Recognition of UPF0336 protein WY02_12695 by a minibinder

A histidine, the only one in the site, lay between a valine and a glycine on a strand of the target, UPF0336 protein WY02_12695 from Pseudonocardiales.

Target sequence: MVDQSWVGHSSDPVGPYQVGREKIREFAVAIGDGDPLFRDVDAARAAGHADLVAPPTFPTCFTMPVIEGFLREPAFGWDYTRMVHGDQRITFRRPVVAGDELTTVLHVDELRTRAGNHMLTLRCEVTDVAGEPVATTHSMLVSPAGEDTGGEGDA

Starting minibinder, 70 residues: SYLEITLRRSPAALRRGPSPEQFRRFVQELLATGQAEWVRELFERAKGKDEAALEKRLDDDFSVEVRRRR

In silico complex, binder last:
Amino acid sequence: MVDQSWVGHSSDPVGPYQVGREKIREFAVAIGDGDPLFRDVDAARAAGHADLVAPPTFPTCFTMPVIEGFLREPAFGWDYTRMVHGDQRITFRRPVVAGDELTTVLHVDELRTRAGNHMLTLRCEVTDVAGEPVATTHSMLVSPAGEDTGGEGDA
Amino acid sequence: SYLEITLRRSPAALRRGPSPEQFRRFVQELLATGQAEWVRELFERAKGKDEAALEKRLDDDFSVEVRRRR
Repeated sequence: MVDQSWVGHSSDPVGPYQVGREKIREFAVAIGDGDPLFRDVDAARAAGHADLVAPPTFPTCFTMPVIEGFLREPAFGWDYTRMVHGDQRITFRRPVVAGDELTTVLHVDELRTRAGNHMLTLRCEVTDVAGEPVATTHSMLVSPAGEDTGGEGDA
Repeated sequence: SYLEITLRRSPAALRRGPSPEQFRRFVQELLATGQAEWVRELFERAKGKDEAALEKRLDDDFSVEVRRRR
């Protein structure tokens, strides 16, 4: 059930996710950014990076599945079909680059039930193979609360 | 210092409650935002300022903010 006992929960590590050149290129095309850092290895290396640089929102490619996996956990009981994202924050300690092997751990930072809604803050900590922090994401999620988990939008 | 990207959903959209279309758009706009050009521009414009922010309104329901943090 969705309740405050989940605050402080941490997932098992998920990954490693292999950051691939072609995924970076596909993502860059999808967001309409032709910057050479995202598509040209020689340009990225000339700028001082080990390989292609991922665009700043790229971590969603591997953090969203971790979040969705938690939200589908039957013991949690979250209604992800009626949820709304409020905010998404991504903080970088360094850029993600092709060749990175990244591990994600999800944490439940806050969970409140107010005015018929569950308000959930999830944090993903992303680390490399050395265990060094790479990025942190915060997601604020809202889902209707109700006796049948249907909530406000039943009609 | 580091960079922080926030995709915000307006309070009005939150009060209307969830819809599948709004959720799908949120994910699509998150994937489409945060281009490296924004990051570089923010960094250059924020020289000497820790709380400089660059905001782009996407529509009535969504905006993006990029900020340099200490």

However plausible they seem, the structures and binding effects described here were all computed, and none was measured. Each variant was made from the best binder so far, called the template, and compared with it. The first template was the starting design, which could not be placed reliably on the target.

1. The edit p.Thr33Ser removed a methyl group from a binder loop residue with no established target partner. Predicted affinity decreased, and the edit was dropped. The variant's placement was also uncertain, so no contact could explain the result.

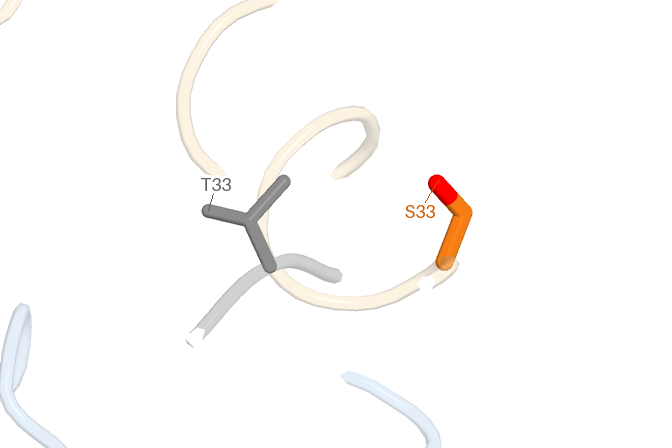
The p.Thr33Ser site, with the old binder overlaid on the new pose and no target residue near enough to draw; close-ups show the old side chain in gray, the new in orange and target residues in blue. Dashes in these pictures mark polar contacts in a single prediction; the description keeps to bonds found in a majority of the models.

2. In the binder's first strand, p.Thr6Trp put a large aromatic ring in place of a threonine whose contacts were unknown. The variant underperformed in silico and was set aside. The added bulk produced no dependable binding mode.

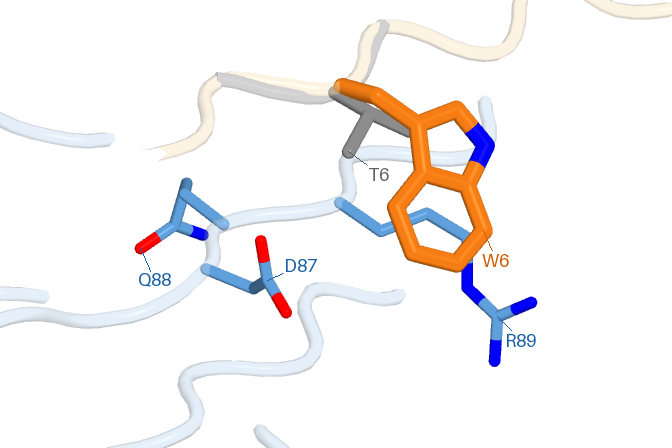
The p.Thr6Trp edit with target Asp87, Gln88 and Arg89.

3. Next door, p.Ile5Met exchanged a branched hydrophobic side chain, likewise without assignable contacts, for a flexible one. The edit was expected to reduce affinity, so the starting design remained the template. With the complex still ill defined, the cause stayed open.

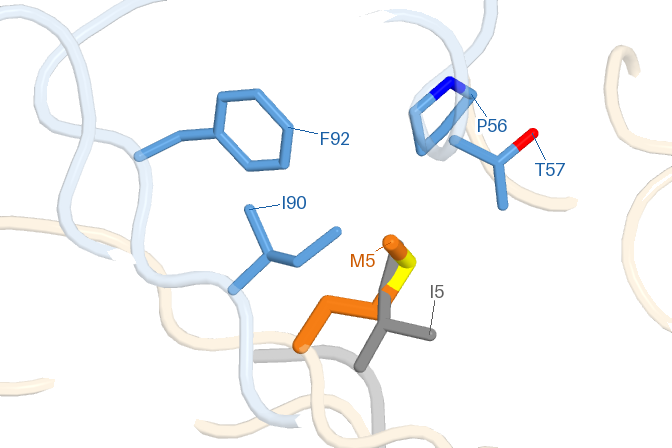
The p.Ile5Met edit with target Pro56, Thr57, Ile90 and Phe92.

4. In the binder's second helix, p.Phe23Asn replaced an aromatic residue of uncertain surroundings with a small amide. Predicted affinity increased greatly, and the variant became the template. The binder now took a defined position, in which its Asn23 hydrogen-bonded to the backbone of target Met83 and rested against target His85. An amide can satisfy an exposed backbone group as a phenyl ring cannot, which probably helped to locate the helix.

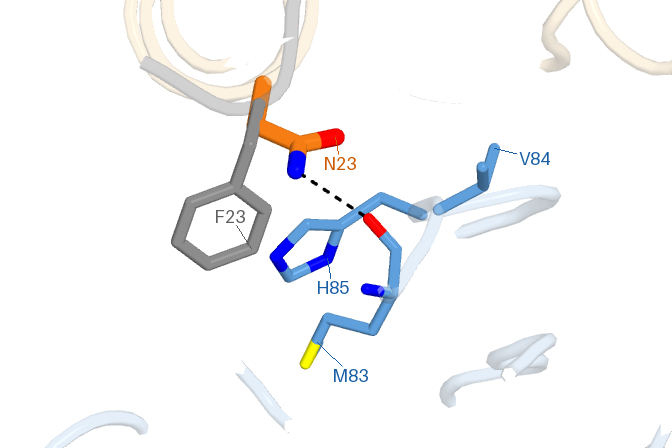
The p.Phe23Asn edit with target Met83, Val84 and His85.

5. The variant p.Gly17Phe + p.Ala36Asn altered a loop glycine that grazed target Val84 and an alanine in the third helix. That alanine lay against target Asp35 and Phe38, its backbone hydrogen-bonded to target Asp33. The pair underperformed in silico and was not kept. Neither new residue held a stable contact. Binder Tyr2 shifted to target Thr91 and Arg93, losing its backbone bond to Phe92 and its packing with Arg94 and Pro95, while binder Gln35 met target Ile31. Either larger side chain may have displaced the binder.

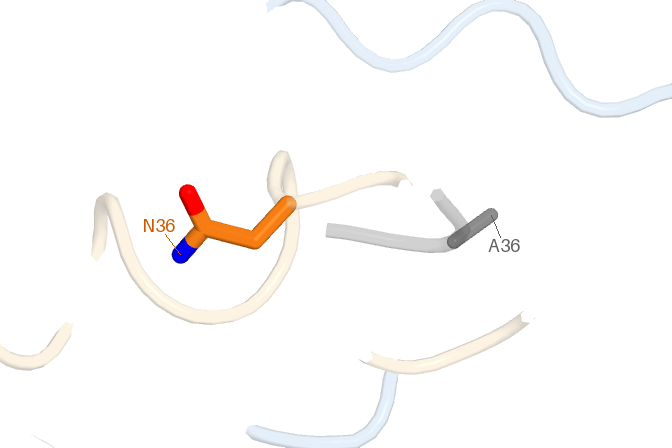
The p.Ala36Asn site, with the old binder overlaid on the new pose and no target residue within drawing range.

6. The edit p.Ala36Ser added a hydroxyl to the same alanine, beside target Asp33, Asp35 and Phe38. It was expected to enhance affinity and was carried forward. Binder Ser36 preserved the alanine's contacts and added hydrogen bonds to the aspartates, although binder Phe26 parted from target Asp87. A small hydrogen-bond donor apparently suited this acidic loop, reaching the carboxylates without crowding them.

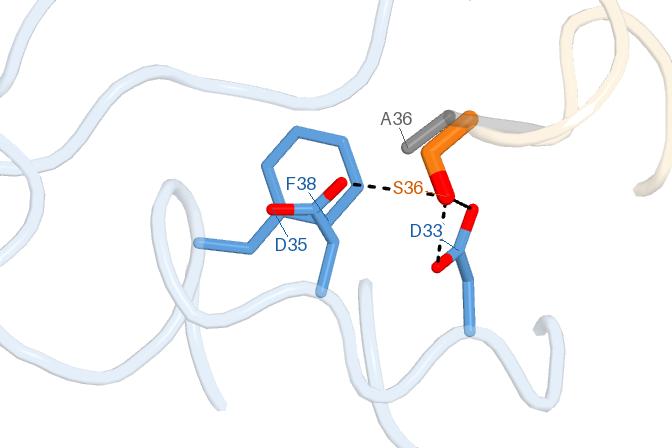
The p.Ala36Ser edit with target Asp33, Asp35 and Phe38.

7. The variant p.Arg9Ser + p.Arg15Ala removed two positive charges. Binder Arg9 had lain against target Val84 and Gly86, bonded to the His85 backbone and paired its own backbone with that of Gly86. Binder Arg15, in the first helix, had no lasting partner. Predicted affinity increased, and both edits entered the template. Binder Ser9 kept the hydrogen bonds and the packing with target Gly86, while binder Ala15 stayed unengaged. Binder Pro18 and Phe26 gained contact with target Pro144 and Asp87, respectively, and binder Thr6 lost a hydrogen bond to target Arg89. Shorter side chains may have let the binder settle better, but neither edit could be credited separately.

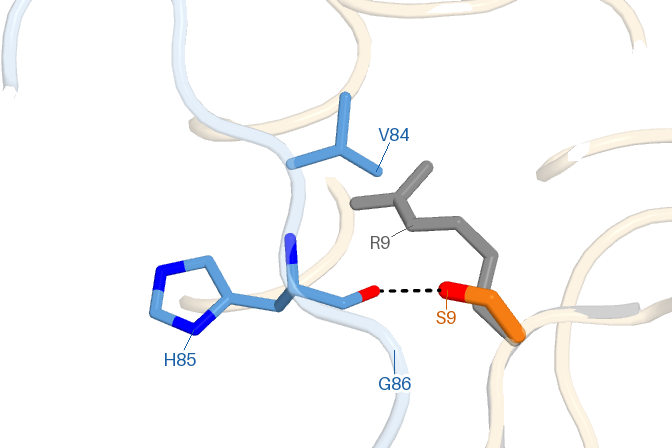
The p.Arg9Ser edit with target Val84, His85 and Gly86.

8. Near the start of the binder's first strand, p.Tyr2Glu replaced a tyrosine that paired with the backbone of target Phe92 and nestled against Phe92, Arg94 and Pro95. Predicted affinity decreased sharply, and the tyrosine stayed. Binder Glu2 touched only target Arg93. The ring had probably held the strand end in place by covering aromatic and aliphatic surfaces that a carboxylate matches poorly.

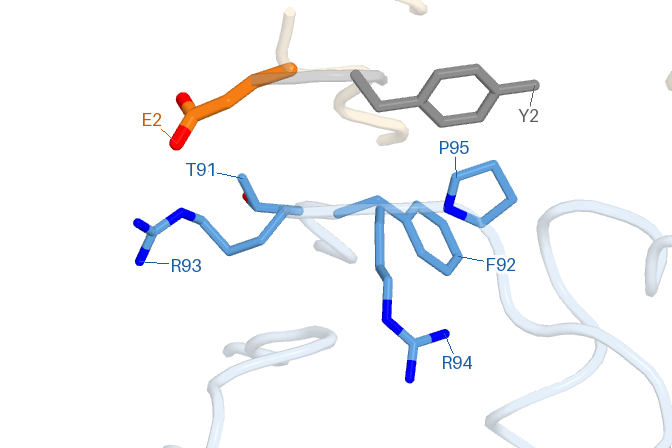
The p.Tyr2Glu edit with target Thr91, Phe92, Arg93, Arg94 and Pro95.

9. The edit p.Ala32Leu enlarged a binder loop residue that only brushed target Ile31. Predicted affinity was essentially unchanged, and the template was retained. Binder Leu32 did pack against that isoleucine, so an added hydrophobic contact here was evidently not enough for a gain.

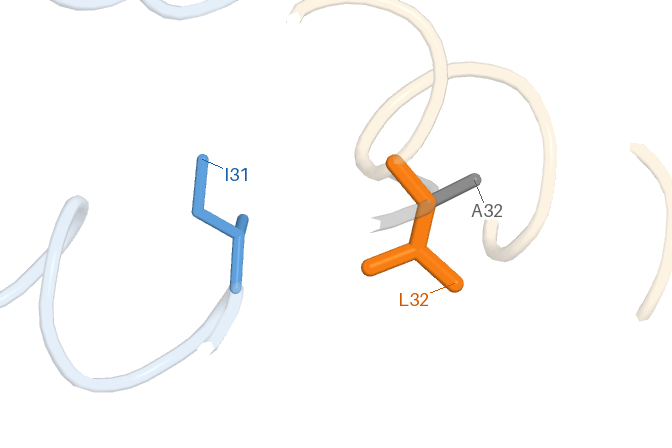
The p.Ala32Leu edit with target Ile31.

10. In the binder's third helix, p.Ala46Gly removed a methyl group that had no persistent contact with the target. The variant underperformed in silico and was discarded. The glycine was equally unengaged, yet binder Tyr2 lost its backbone bond to target Phe92 and its contact with Pro95. Glycine tends to loosen helices, so the effect may have passed indirectly through the binder's fold.

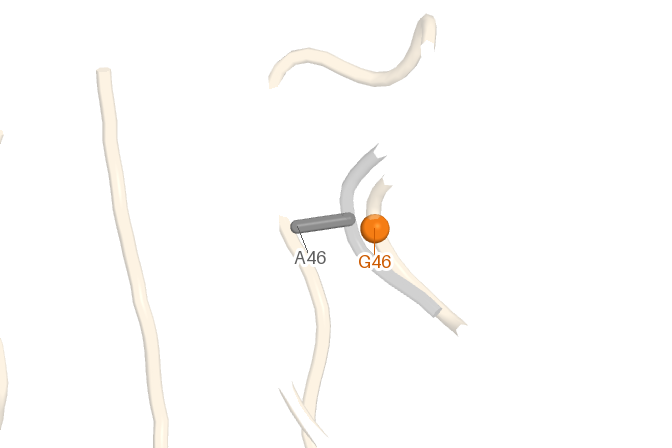
The p.Ala46Gly site, with no target residue near enough to draw.

11. The variant p.Tyr2Glu + p.Ser9Arg changed the tyrosine lying on target Phe92, Arg94 and Pro95 and the serine bonded to target His85 and Gly86. It was expected to reduce affinity greatly and was not adopted. Binder Glu2 formed a salt bridge with target Arg93 but lacked the tyrosine's contacts. Binder Arg9 reached target Val84 and stayed paired with Gly86, without the bond to His85. Losing the tyrosine could have sufficed, given variant 8.

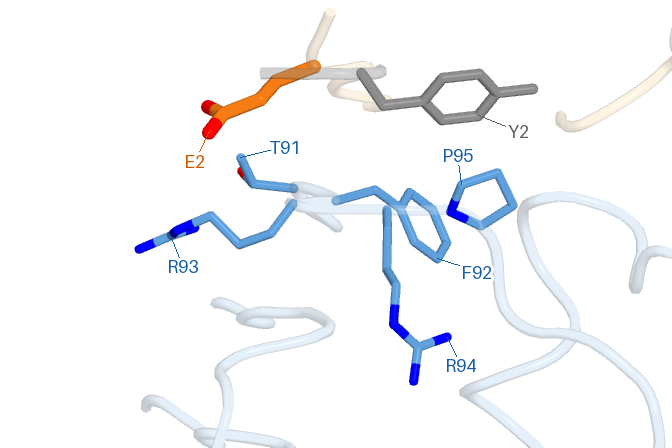
The p.Tyr2Glu edit of variant 11, with target Thr91 through Pro95.

12. In p.Val27Phe + p.Asp50Ser, the edits fell on a second-helix valine that just reached target His85 and a loop aspartate with no regular partner. Predicted affinity decreased, leaving the template as it was. Binder Phe27 pressed against target Met64 and His85, and binder Ser50 made no stable contact. Binder Leu31 gained target Ile31, while binder Leu30 lost target Thr60. The ring may have nudged the helix, trading old packing for new, although the loop edit could also have contributed.

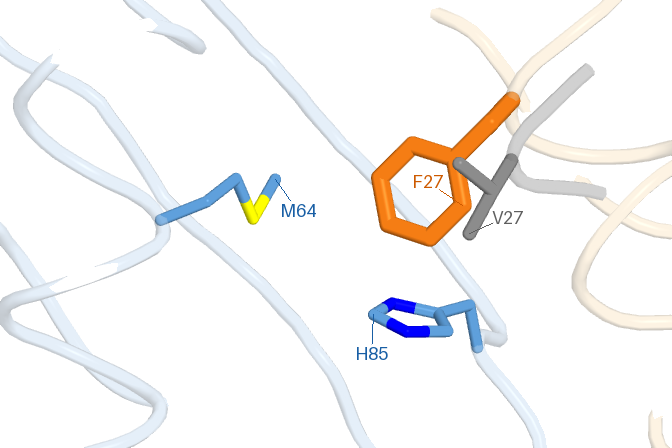
The p.Val27Phe edit with target Met64 and His85.

13. The edit p.Leu7Arg placed a charge in the binder's first strand, where leucine paired backbone to backbone with target Gln88. The variant underperformed by a wide margin in silico and was dropped. Binder Arg7 kept the pairing and bonded to the backbone of target His85, and the backbone of binder Ser9 bonded to target Asp87. However, binder Asn23, Phe26 and Leu30 lost their packing with target His85, Asp87 and Gln88, respectively. The long, charged side chain probably unseated the second helix, at a cost the new hydrogen bonds did not repay.

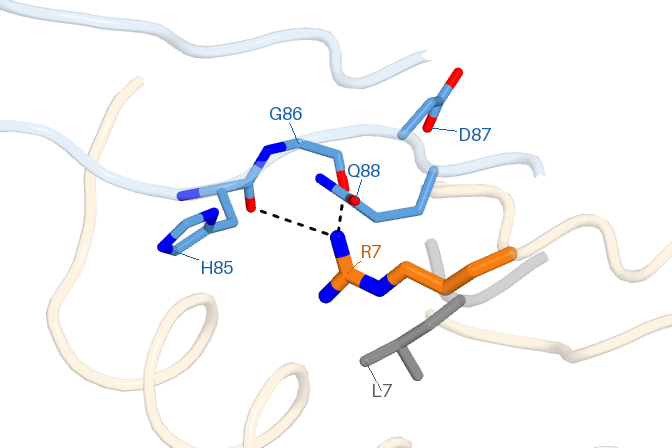
The p.Leu7Arg edit with target His85, Gly86, Asp87 and Gln88.

14. The variant p.Tyr2Glu + p.Val27Phe replaced the tyrosine at target Phe92, Arg94 and Pro95 together with the valine skimming target His85. Predicted affinity decreased, and neither edit was kept. Binder Glu2 lay against target Thr91 and formed a salt bridge with Arg93, while binder Phe27 met target Met64 and His85. Binder Leu14 and Pro18 also gained target Val84 and Met83, respectively. This extra packing may have offset part of the loss seen with p.Tyr2Glu alone.

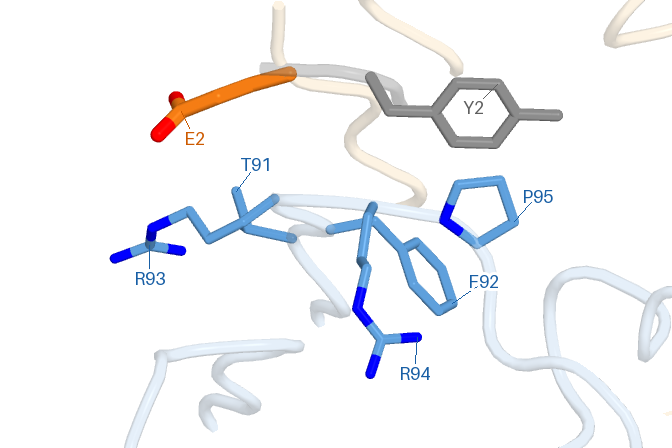
The p.Tyr2Glu edit of variant 14, with target Thr91 through Pro95.

15. With p.Tyr2Gln, a neutral amide took the place of the ring covering target Phe92, Arg94 and Pro95. The edit was expected to reduce affinity and was not retained. Binder Gln2 touched only target Thr91, and the backbone bond to Phe92 disappeared. The penalty was milder than for glutamate alone, suggesting that the missing ring mattered and that negative charge added to the cost.

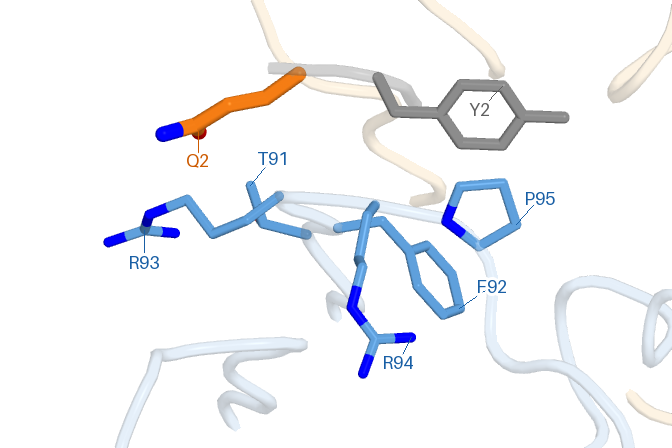
The p.Tyr2Gln edit with target Thr91 through Pro95.

16. The edit p.Ser36Lys put a long, positive side chain where serine had hydrogen-bonded to target Asp33 and rested on Asp35 and Phe38. Predicted affinity decreased steeply, so the serine remained. Binder Lys36 found no lasting partner, although binder Arg40 gained a salt bridge with target Asp33. The charge complemented the acidic loop, but lysine was probably too large for the position.

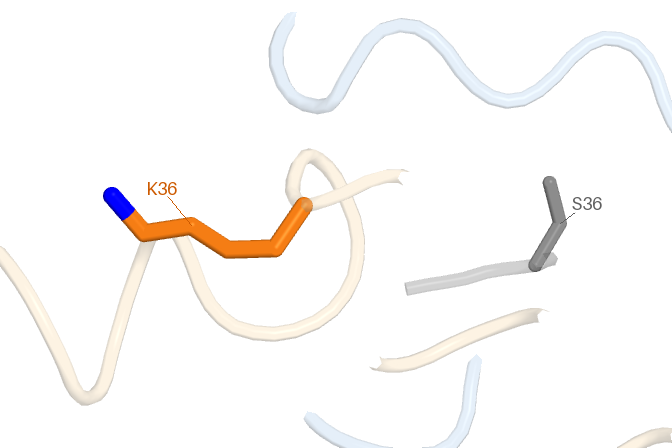
The p.Ser36Lys site, with the old binder overlaid on the new pose and no target residue close enough to show.

17. The variant p.Tyr2Glu + p.Gln35Arg changed the tyrosine beside target Phe92, Arg94 and Pro95 and a third-helix glutamine in glancing contact with target Ile31 and Asp33. It underperformed in silico and was set aside. Binder Glu2 formed a salt bridge with target Arg93, and binder Arg35 remained as peripheral as the glutamine. The ion pair again seemed a poor substitute for the ring. The contacts did not explain why the loss was smaller than in variant 8.

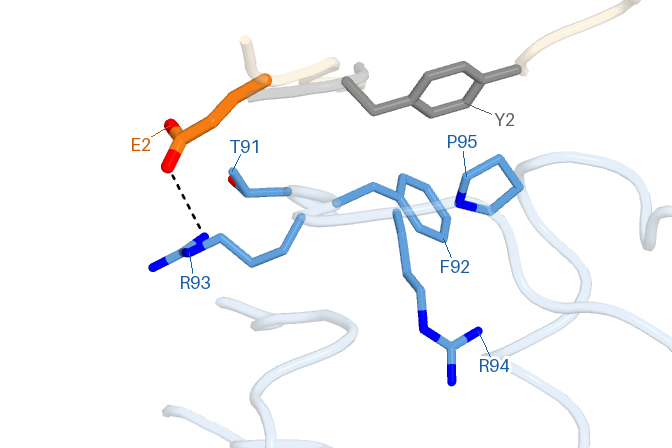
The p.Tyr2Glu edit of variant 17, with target Thr91 through Pro95.

18. In p.Glu4Asp + p.Ser36Val, one edit shortened a first-strand glutamate that lay along target Arg89 and Thr91 and hydrogen-bonded to the latter. The other replaced the serine at target Asp33, Asp35 and Phe38. Predicted affinity decreased, and the template stood. Binder Asp4 held on to target Thr91 but no longer reached Arg89. Binder Val36 kept the packing and the backbone bond but had no hydroxyl to offer target Asp33. Either loss could have been responsible.

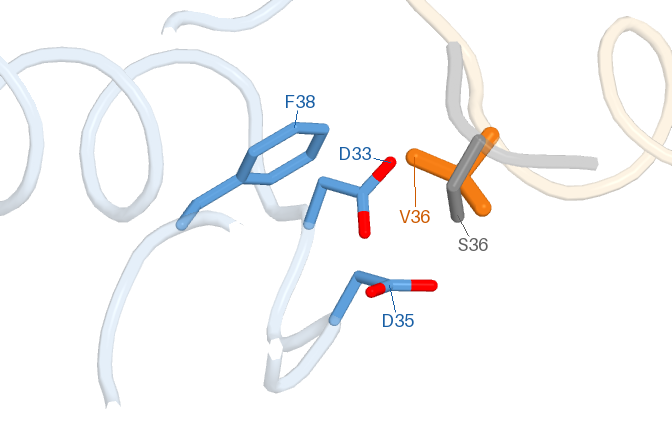
The p.Ser36Val edit with target Asp33, Asp35 and Phe38.

The best design overall was variant 7, which carried p.Arg9Ser + p.Arg15Ala + p.Phe23Asn + p.Ala36Ser. It far outperformed the starting design in silico, and its interface was modelled with confidence.

Final sequence: SYLEITLRSSPAALARGPSPEQNRRFVQELLATGQSEWVRELFERAKGKDEAALEKRLDDDFSVEVRRRR

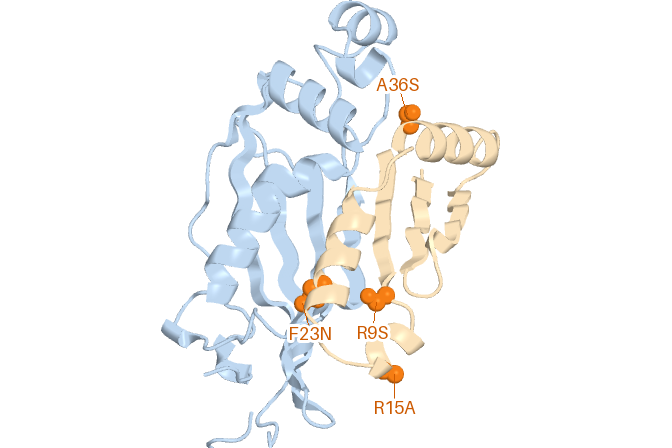
The whole final complex, with the target in pale blue, the binder in pale orange and the side chains that differ from the start as orange spheres.

The predictions favored a binder strand paired with the target's backbone, running from binder Tyr2 and Leu3 at target Phe92, through binder Ile5 at target Ile90 and binder Leu7 at target Gln88, to binder Ser9 at target Gly86. On that strand they preferred tyrosine at position 2, covering target Phe92, Arg94 and Pro95, and leucine over arginine at position 7. In the second helix they favored a small amide at position 23, bonded to the backbone of target Met83 beside His85, with binder Phe26, Leu30 and Leu31 supplying further packing. At the target's acidic loop they favored a small hydroxyl at binder position 36, alongside a salt bridge from binder Arg40 to target Asp35.

The predictions disfavored glutamate or glutamine at binder position 2, long positive side chains at positions 7 and 36, and glycine at helical position 46. New salt bridges, hydrogen bonds or hydrophobic contacts generally did not raise predicted affinity when the strand end or the helices lost their packing in exchange.